A leucine on a short strand of the target, a bacterial helix-turn-helix transcriptional regulator, lay against three hydrophobic side chains of the starting nanobody. Nearby, the nanobody's third binding loop, CDR3, paired backbone to backbone with another target strand. All structures and outcomes described here came from computation, and none from experiment.

Target sequence: MNKNENQKVEYFVISKVAQMTNLHPQTLRYYERMGILKPSRSLGNIRLYSKQDVERVRQIKALTQDMGVNLAGVEIILRLTEQIEDIQNRWEKEREKLRNRIKDLETRISKGGAILL

Starting nanobody: QVQLQESGGGLVQAGGSLRLSCTTSGRTSGIRIMSWFRQAPGEEREFVGAIRLKSGSTDYADSVKGRFTISRDNAKNTFYLQMNSLKTEDTAVYYCAAIEPLDSSGERYIVYWGQGTQVTVSS

Predicted starting complex, target first:
Amino acid sequence: MNKNENQKVEYFVISKVAQMTNLHPQTLRYYERMGILKPSRSLGNIRLYSKQDVERVRQIKALTQDMGVNLAGVEIILRLTEQIEDIQNRWEKEREKLRNRIKDLETRISKGGAILL
Amino acid sequence: QVQLQESGGGLVQAGGSLRLSCTTSGRTSGIRIMSWFRQAPGEEREFVGAIRLKSGSTDYADSVKGRFTISRDNAKNTFYLQMNSLKTEDTAVYYCAAIEPLDSSGERYIVYWGQGTQVTVSS
Repeated sequence: MNKNENQKVEYFVISKVAQMTNLHPQTLRYYERMGILKPSRSLGNIRLYSKQDVERVRQIKALTQDMGVNLAGVEIILRLTEQIEDIQNRWEKEREKLRNRIKDLETRISKGGAILL
Repeated sequence: QVQLQESGGGLVQAGGSLRLSCTTSGRTSGIRIMSWFRQAPGEEREFVGAIRLKSGSTDYADSVKGRFTISRDNAKNTFYLQMNSLKTEDTAVYYCAAIEPLDSSGERYIVYWGQGTQVTVSS
């Protein structure tokens, strides 16, 4: 990890996102108006989209074009996906706490001390 | 390649003023826009203002227009945000950003971010 920061991030304008996802720009404008696509950053009048936003557009395309999900369903599916990721992140944090506790206990055992909780 | 160093953050009373600085170093030749963003806890990072380096023209978010001013000192490679008439809702981490187009199409950009400086406005 770069210890000093997230110094460099690439962004794309909506026309480039359209090109990258093989969609018409009008389709992406429609997603934006419906609230399922929004820029990661805005710079005055310039809308800037990240690589994560491009992936979100690919997910919307797959749900609509490949699976026939309407946009209301897409919003629900994407929200449920975010909830699953949040649950997984919370479990990952709990797993790390337990790992650290095990390491602490192992250290205390190796020094010949009694385990004190 | 470009390095950004913010300074000037701190605690200030509502109605007060504060000036933030962003010093640039390293390769700057491709940078076309210098900008300030801010992020309050639990909020998305939002645009505050920008200056186009070629023309010197500025643009500001509506929420700060008339209160904040961006300026630069080319001799010192320093970019300023003068914040006047500060409000408690201006409390945030303020980030300096340098924006470079990746190609001539105007479709791809690299944003170089500073580490941020805290501004706290007390009532």

Residues are numbered sequentially along each chain, not by an antibody scheme, making that leucine the target's Leu43. Each step began from the working design, the best so far.

## Step 1: Position 110

Changing the binder's isoleucine 110 to leucine left computed binding about the same. In CDR3, isoleucine had touched the target's Lys8 and Glu10, whereas the similarly sized leucine touched only Glu10. The replacement was not kept.

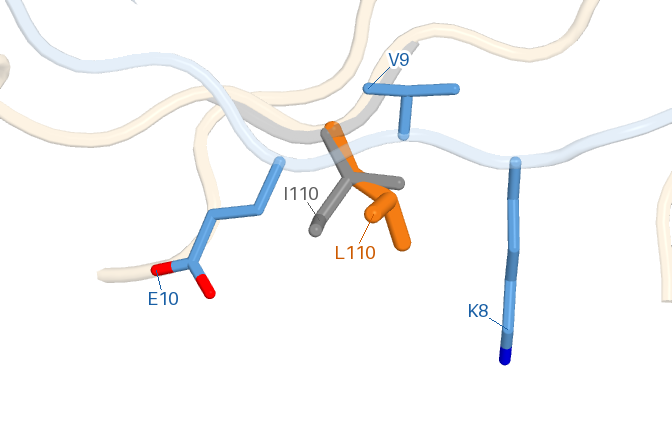
Isoleucine 110 to leucine, with the old side chain gray, the new one orange, and target Lys8, Val9 and Glu10 blue. Throughout, dashed lines are the polar contacts of just the one model drawn; some don't hold up in repeat predictions, and the text doesn't count them.

## Step 2: Position 52

Arginine 52 to tyrosine, in CDR2, made no appreciable difference to predicted binding and was set aside. Arginine only grazed the target's Ile46, and tyrosine only grazed Ile46 and Leu43, so neither appeared to contribute much.

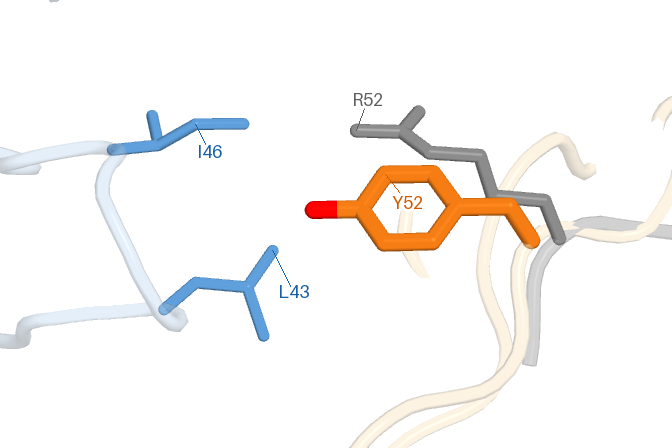
Arginine 52 to tyrosine, near target Leu43 and Ile46.

## Step 3: Position 108

With arginine 108 changed to asparagine, computed binding went down. The CDR3 arginine had formed a salt bridge with the target's Glu10 and rested against Phe12 and Lys16. Short, neutral asparagine cannot make that bridge, a plausible cause, although the variant could not be placed reliably. Arginine stayed.

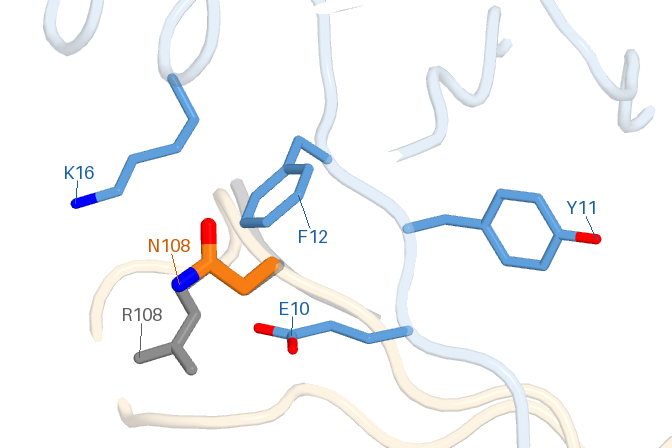
Arginine 108 to asparagine, with target Glu10, Tyr11, Phe12 and Lys16.

## Step 4: Positions 107 and 110

Glutamate 107 to tyrosine, together with isoleucine 110 to threonine, gave a far poorer predicted binder. The CDR3 glutamate had hydrogen-bonded to the target's Ser15 and Val13 backbone and touched Lys16. Tyrosine added bulk there, while threonine offered less nonpolar surface to target Lys8 and Glu10. With no dependable pose, either could have been responsible, and both were dropped.

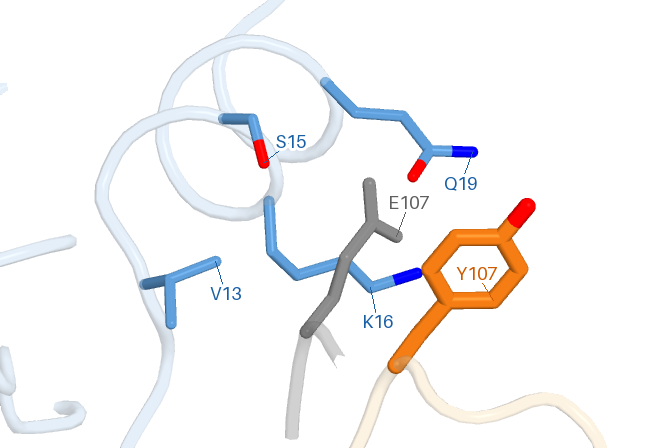
Glutamate 107 to tyrosine, laid onto the earlier design's pose, with target Val13, Ser15, Lys16 and Gln19.

## Step 5: Position 111

Changing valine 111 to phenylalanine sent computed binding up. This CDR3 position kept its backbone hydrogen bond to the target's Val9 and its contact with Tyr11, and now also reached Leu48. The larger ring probably covered this hydrophobic patch more fully. Phe111 entered the working design.

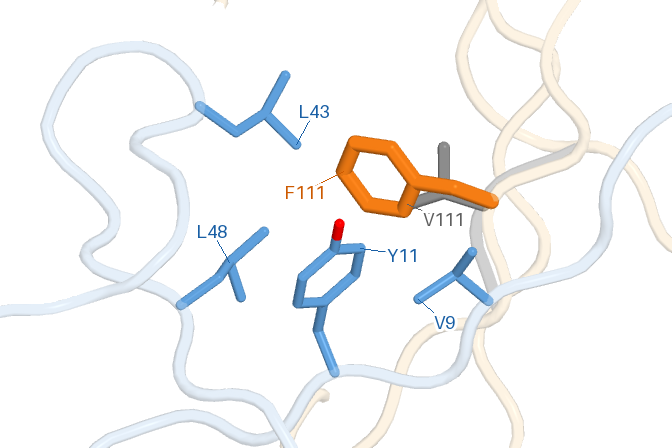
Valine 111 to phenylalanine, with target Val9, Tyr11, Leu43 and Leu48.

## Step 6: Positions 111 and 112

Phenylalanine 111 to methionine and tyrosine 112 to asparagine together lowered computed binding sharply. The pair removed two CDR3 rings, one from the target's Tyr11 and Leu48 and one from its Lys8. Lost packing was a likely cause, but the new pose was uncertain and the two effects could not be separated. Both rings were retained.

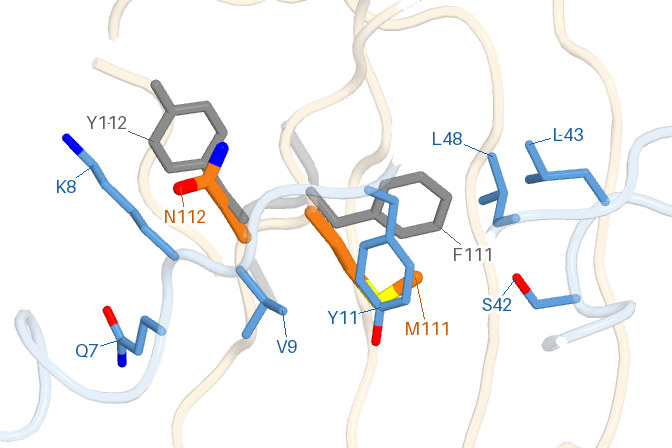
Phenylalanine 111 to methionine and tyrosine 112 to asparagine, with target residues including Lys8, Val9, Tyr11 and Leu48.

## Step 7: Position 109

Tyrosine 109 to leucine produced a much poorer predicted binder and was discarded. The CDR3 tyrosine had paired its backbone with the target's Tyr11 while lying against Val13 and Leu48. The smaller leucine may have supported the loop less well in this design, though no trustworthy pose emerged to show it.

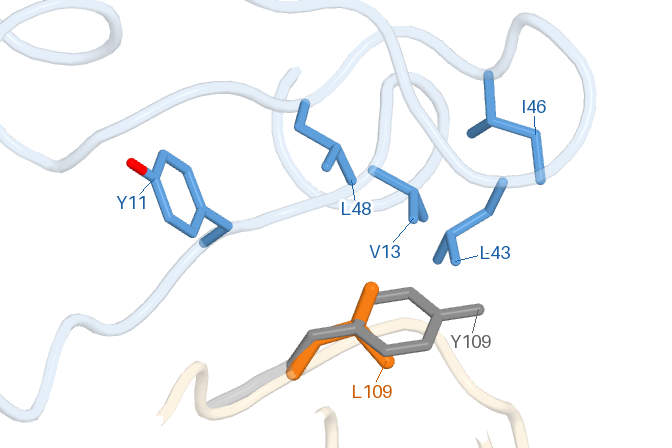
Tyrosine 109 to leucine, with target Tyr11, Val13, Leu43, Ile46 and Leu48.

## Step 8: Position 108

When arginine 108 was changed to tyrosine, computed binding went far down. The variant's placement was unreliable, but tyrosine, although large, has no positive charge to offer the target's Glu10. Size alone therefore seemed insufficient, and arginine remained.

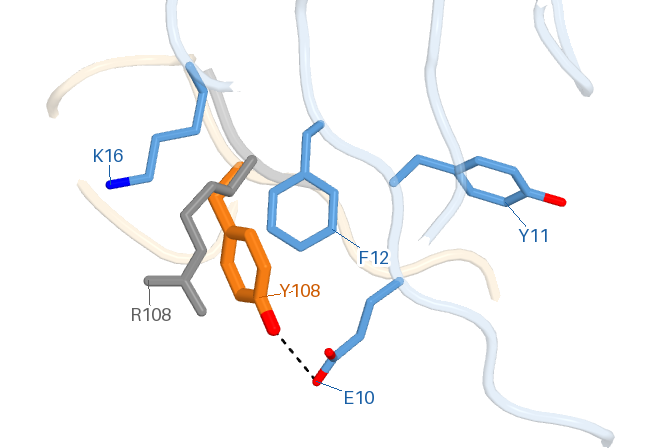
Arginine 108 to tyrosine, with target Glu10, Tyr11, Phe12 and Lys16.

## Step 9: Position 111

Phenylalanine 111 to isoleucine made a poorer predicted binder. Like the original valine, isoleucine held the target's Val9 backbone and touched Tyr11 but fell short of Leu48. This supported the inference that reach mattered here, and phenylalanine stayed.

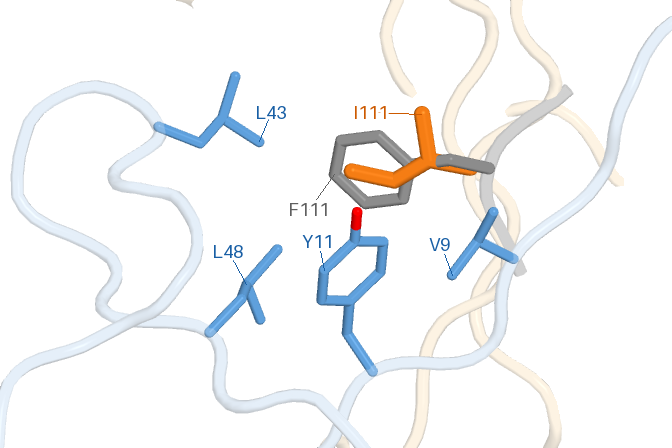
Phenylalanine 111 to isoleucine, with target Val9, Tyr11, Leu43 and Leu48.

## Step 10: Positions 109 and 110

Tyrosine 109 to tryptophan, combined with isoleucine 110 to leucine, left computed binding essentially level. Tryptophan preserved the backbone bond to the target's Tyr11 but lost the packing against Val13 and Leu48. Leucine touched target Val9 as well as Lys8 and Glu10. Losses and gains may have balanced, and neither replacement was adopted.

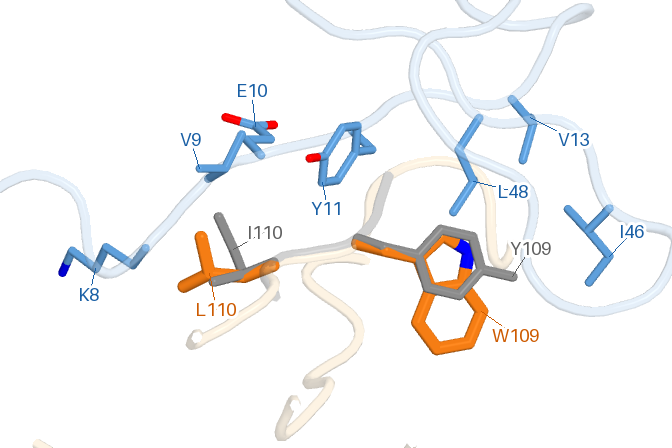
Tyrosine 109 to tryptophan and isoleucine 110 to leucine, with target Lys8 through Tyr11, Val13, Ile46 and Leu48.

## Step 11: Positions 99 and 110

Isoleucine 99 to valine, paired with isoleucine 110 to leucine, yielded a better predicted binder. The contacts did not explain why. Val99, in CDR3, only brushed the target's Leu43, where isoleucine had packed, and Leu110 met the same target Lys8 and Glu10 as its predecessor. The binder's Tyr109 also lost touch with target Val13. Leu110 alone had been neutral in an earlier design, but Val99 was never tested singly. Both were carried forward.

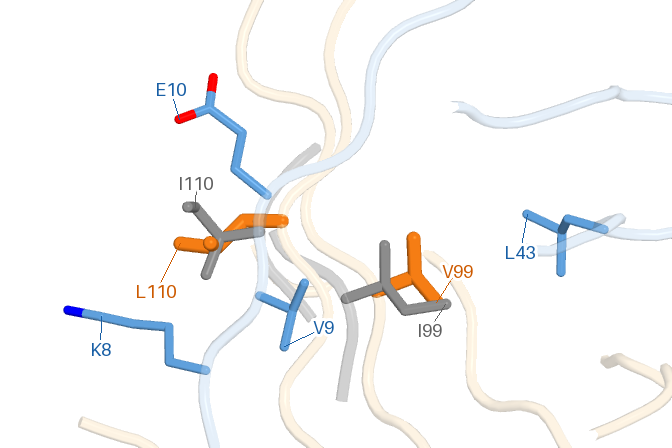
Isoleucine 99 to valine and isoleucine 110 to leucine, with target Lys8, Val9, Glu10 and Leu43.

## Step 12: Positions 31 and 109

Isoleucine 31 to valine and tyrosine 109 to leucine drove computed binding steeply down. Ile31, in CDR1, had made no consistent target contact, while Tyr109 had by now settled against the target's Ile46 and Leu48. The variant lacked a credible pose, echoing the result for Leu109 alone, and was rejected.

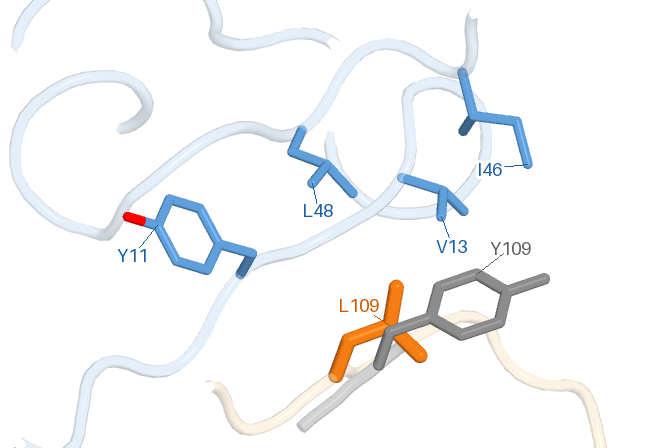
Tyrosine 109 to leucine, with target Tyr11, Val13, Ile46 and Leu48.

## Step 13: Positions 59 and 108

Aspartate 59 to lysine with arginine 108 to isoleucine gave a poorer predicted binder. Position 59, in CDR2, skimmed the target's Gly44 before and after. Ile108 still lay against target Phe12 and Lys16, but the salt bridge to Glu10 was gone. That loss fitted the other results at 108, although the second replacement and shifts in framework contacts clouded the attribution. Neither was kept.

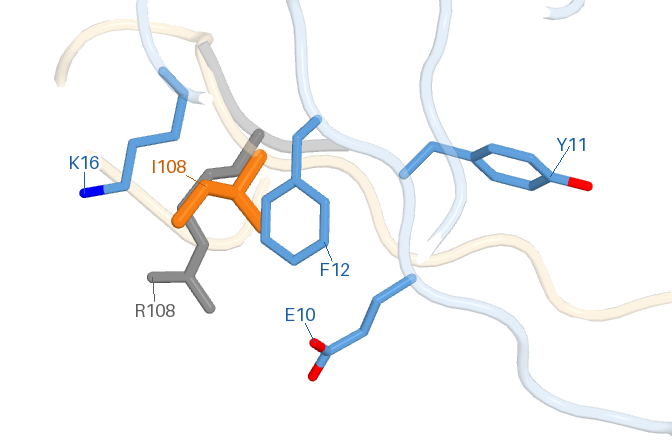
Arginine 108 to isoleucine, with target Glu10, Tyr11, Phe12 and Lys16.

## Step 14: Positions 110 and 111

After leucine 110 was changed to phenylalanine and phenylalanine 111 to leucine, computed binding went down. The ring at 110 found no partners beyond the target's Lys8 and Glu10. Leu111 kept target Tyr11 and Leu48 but missed Leu43, which Phe111 reached in the working design. The ring thus seemed more useful at 111, and the exchange was not adopted.

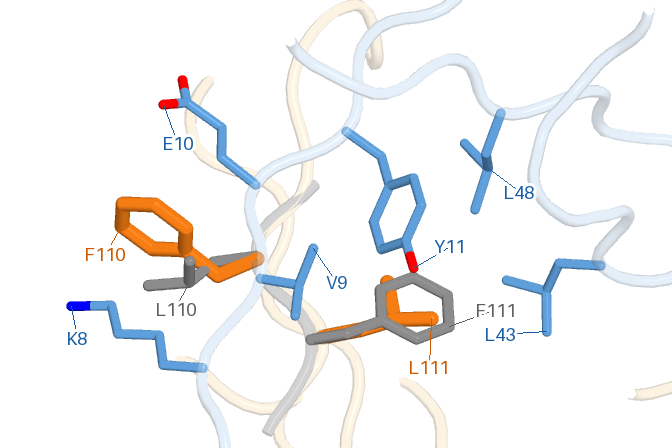
Leucine 110 to phenylalanine and phenylalanine 111 to leucine, with target Lys8 through Tyr11, Leu43 and Leu48.

## Step 15: Positions 50 and 109

Alanine 50 to glycine, made alongside tyrosine 109 to leucine, raised computed binding, and both joined the working design. Leu109 retained only the backbone bond to the target's Tyr11. Position 50, in CDR2, remained at the fringe of target Leu43, but the surrounding contacts changed. The binder's Ile33 and Arg52 now met Leu43, its Phe37 left that residue, and its Phe47 gained target Ser42. A salt bridge from binder Glu44 to target Lys38 disappeared, as did a close approach of like charges between binder Arg45 and target Arg41.

Removing a methyl group may have let the nanobody settle differently around Leu43, making the previously costly Leu109 acceptable. Gly50 was not tested alone, however, so the gain belonged to the pair.

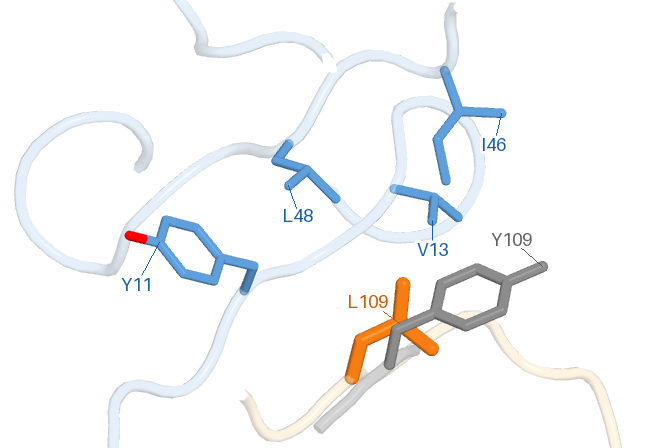
Tyrosine 109 to leucine, beside target Tyr11, Val13, Ile46 and Leu48.

## Step 16: Position 50

Glycine 50 to aspartate made a far poorer predicted binder. Aspartate itself scarcely met the target's Leu43, and the binder's Arg52 lost its contact with that leucine. A charged group was probably unwelcome beside this hydrophobic surface, and glycine stayed.

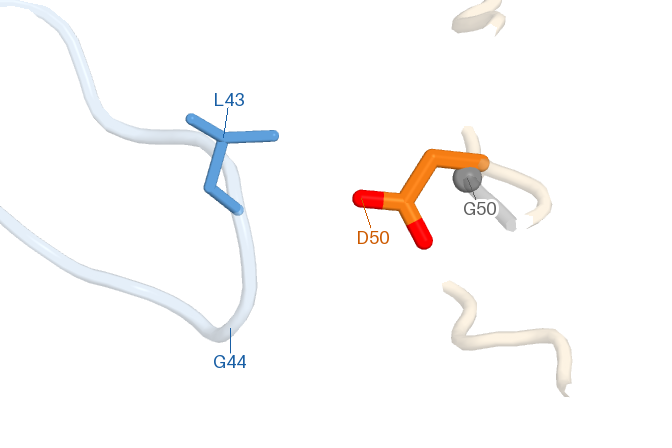
Glycine 50 to aspartate, with target Leu43 and Gly44.

## The resulting design

The best design came from step 15 and differed from the start by Gly50, Val99, Leu109, Leu110 and Phe111. It was a far better predicted binder than the starting nanobody, with an interface modelled at moderate confidence.

Final sequence: QVQLQESGGGLVQAGGSLRLSCTTSGRTSGIRIMSWFRQAPGEEREFVGGIRLKSGSTDYADSVKGRFTISRDNAKNTFYLQMNSLKTEDTAVYYCAAVEPLDSSGERLLFYWGQGTQVTVSS

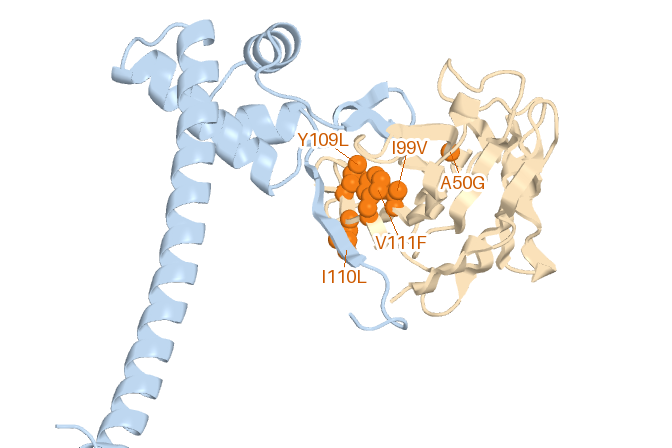
The final complex, with the target pale blue, the binder pale orange, and side chains that differ from the start as orange spheres.

The predictions favored a binder that extended the target's strand, with backbone hydrogen bonds from positions 107, 109, 111 and 113 to target Val13, Tyr11, Val9 and Gln7. Along that stretch they preferred arginine at 108, opposite target Glu10, and phenylalanine at 111, over target Tyr11 and Leu48. Leucine or isoleucine suited 110. The binder's Glu107 and Tyr112 seemed worth preserving, although each was changed only as part of a pair.

Around the target's Leu43, the predictions favored packing from binder Ile33, Phe47 and Arg52, with a very small, uncharged residue at 50. They disfavored aspartate at 50, loss of the positive charge at 108, smaller nonaromatic side chains at 111, and leucine at 109 unless glycine at 50 accompanied it.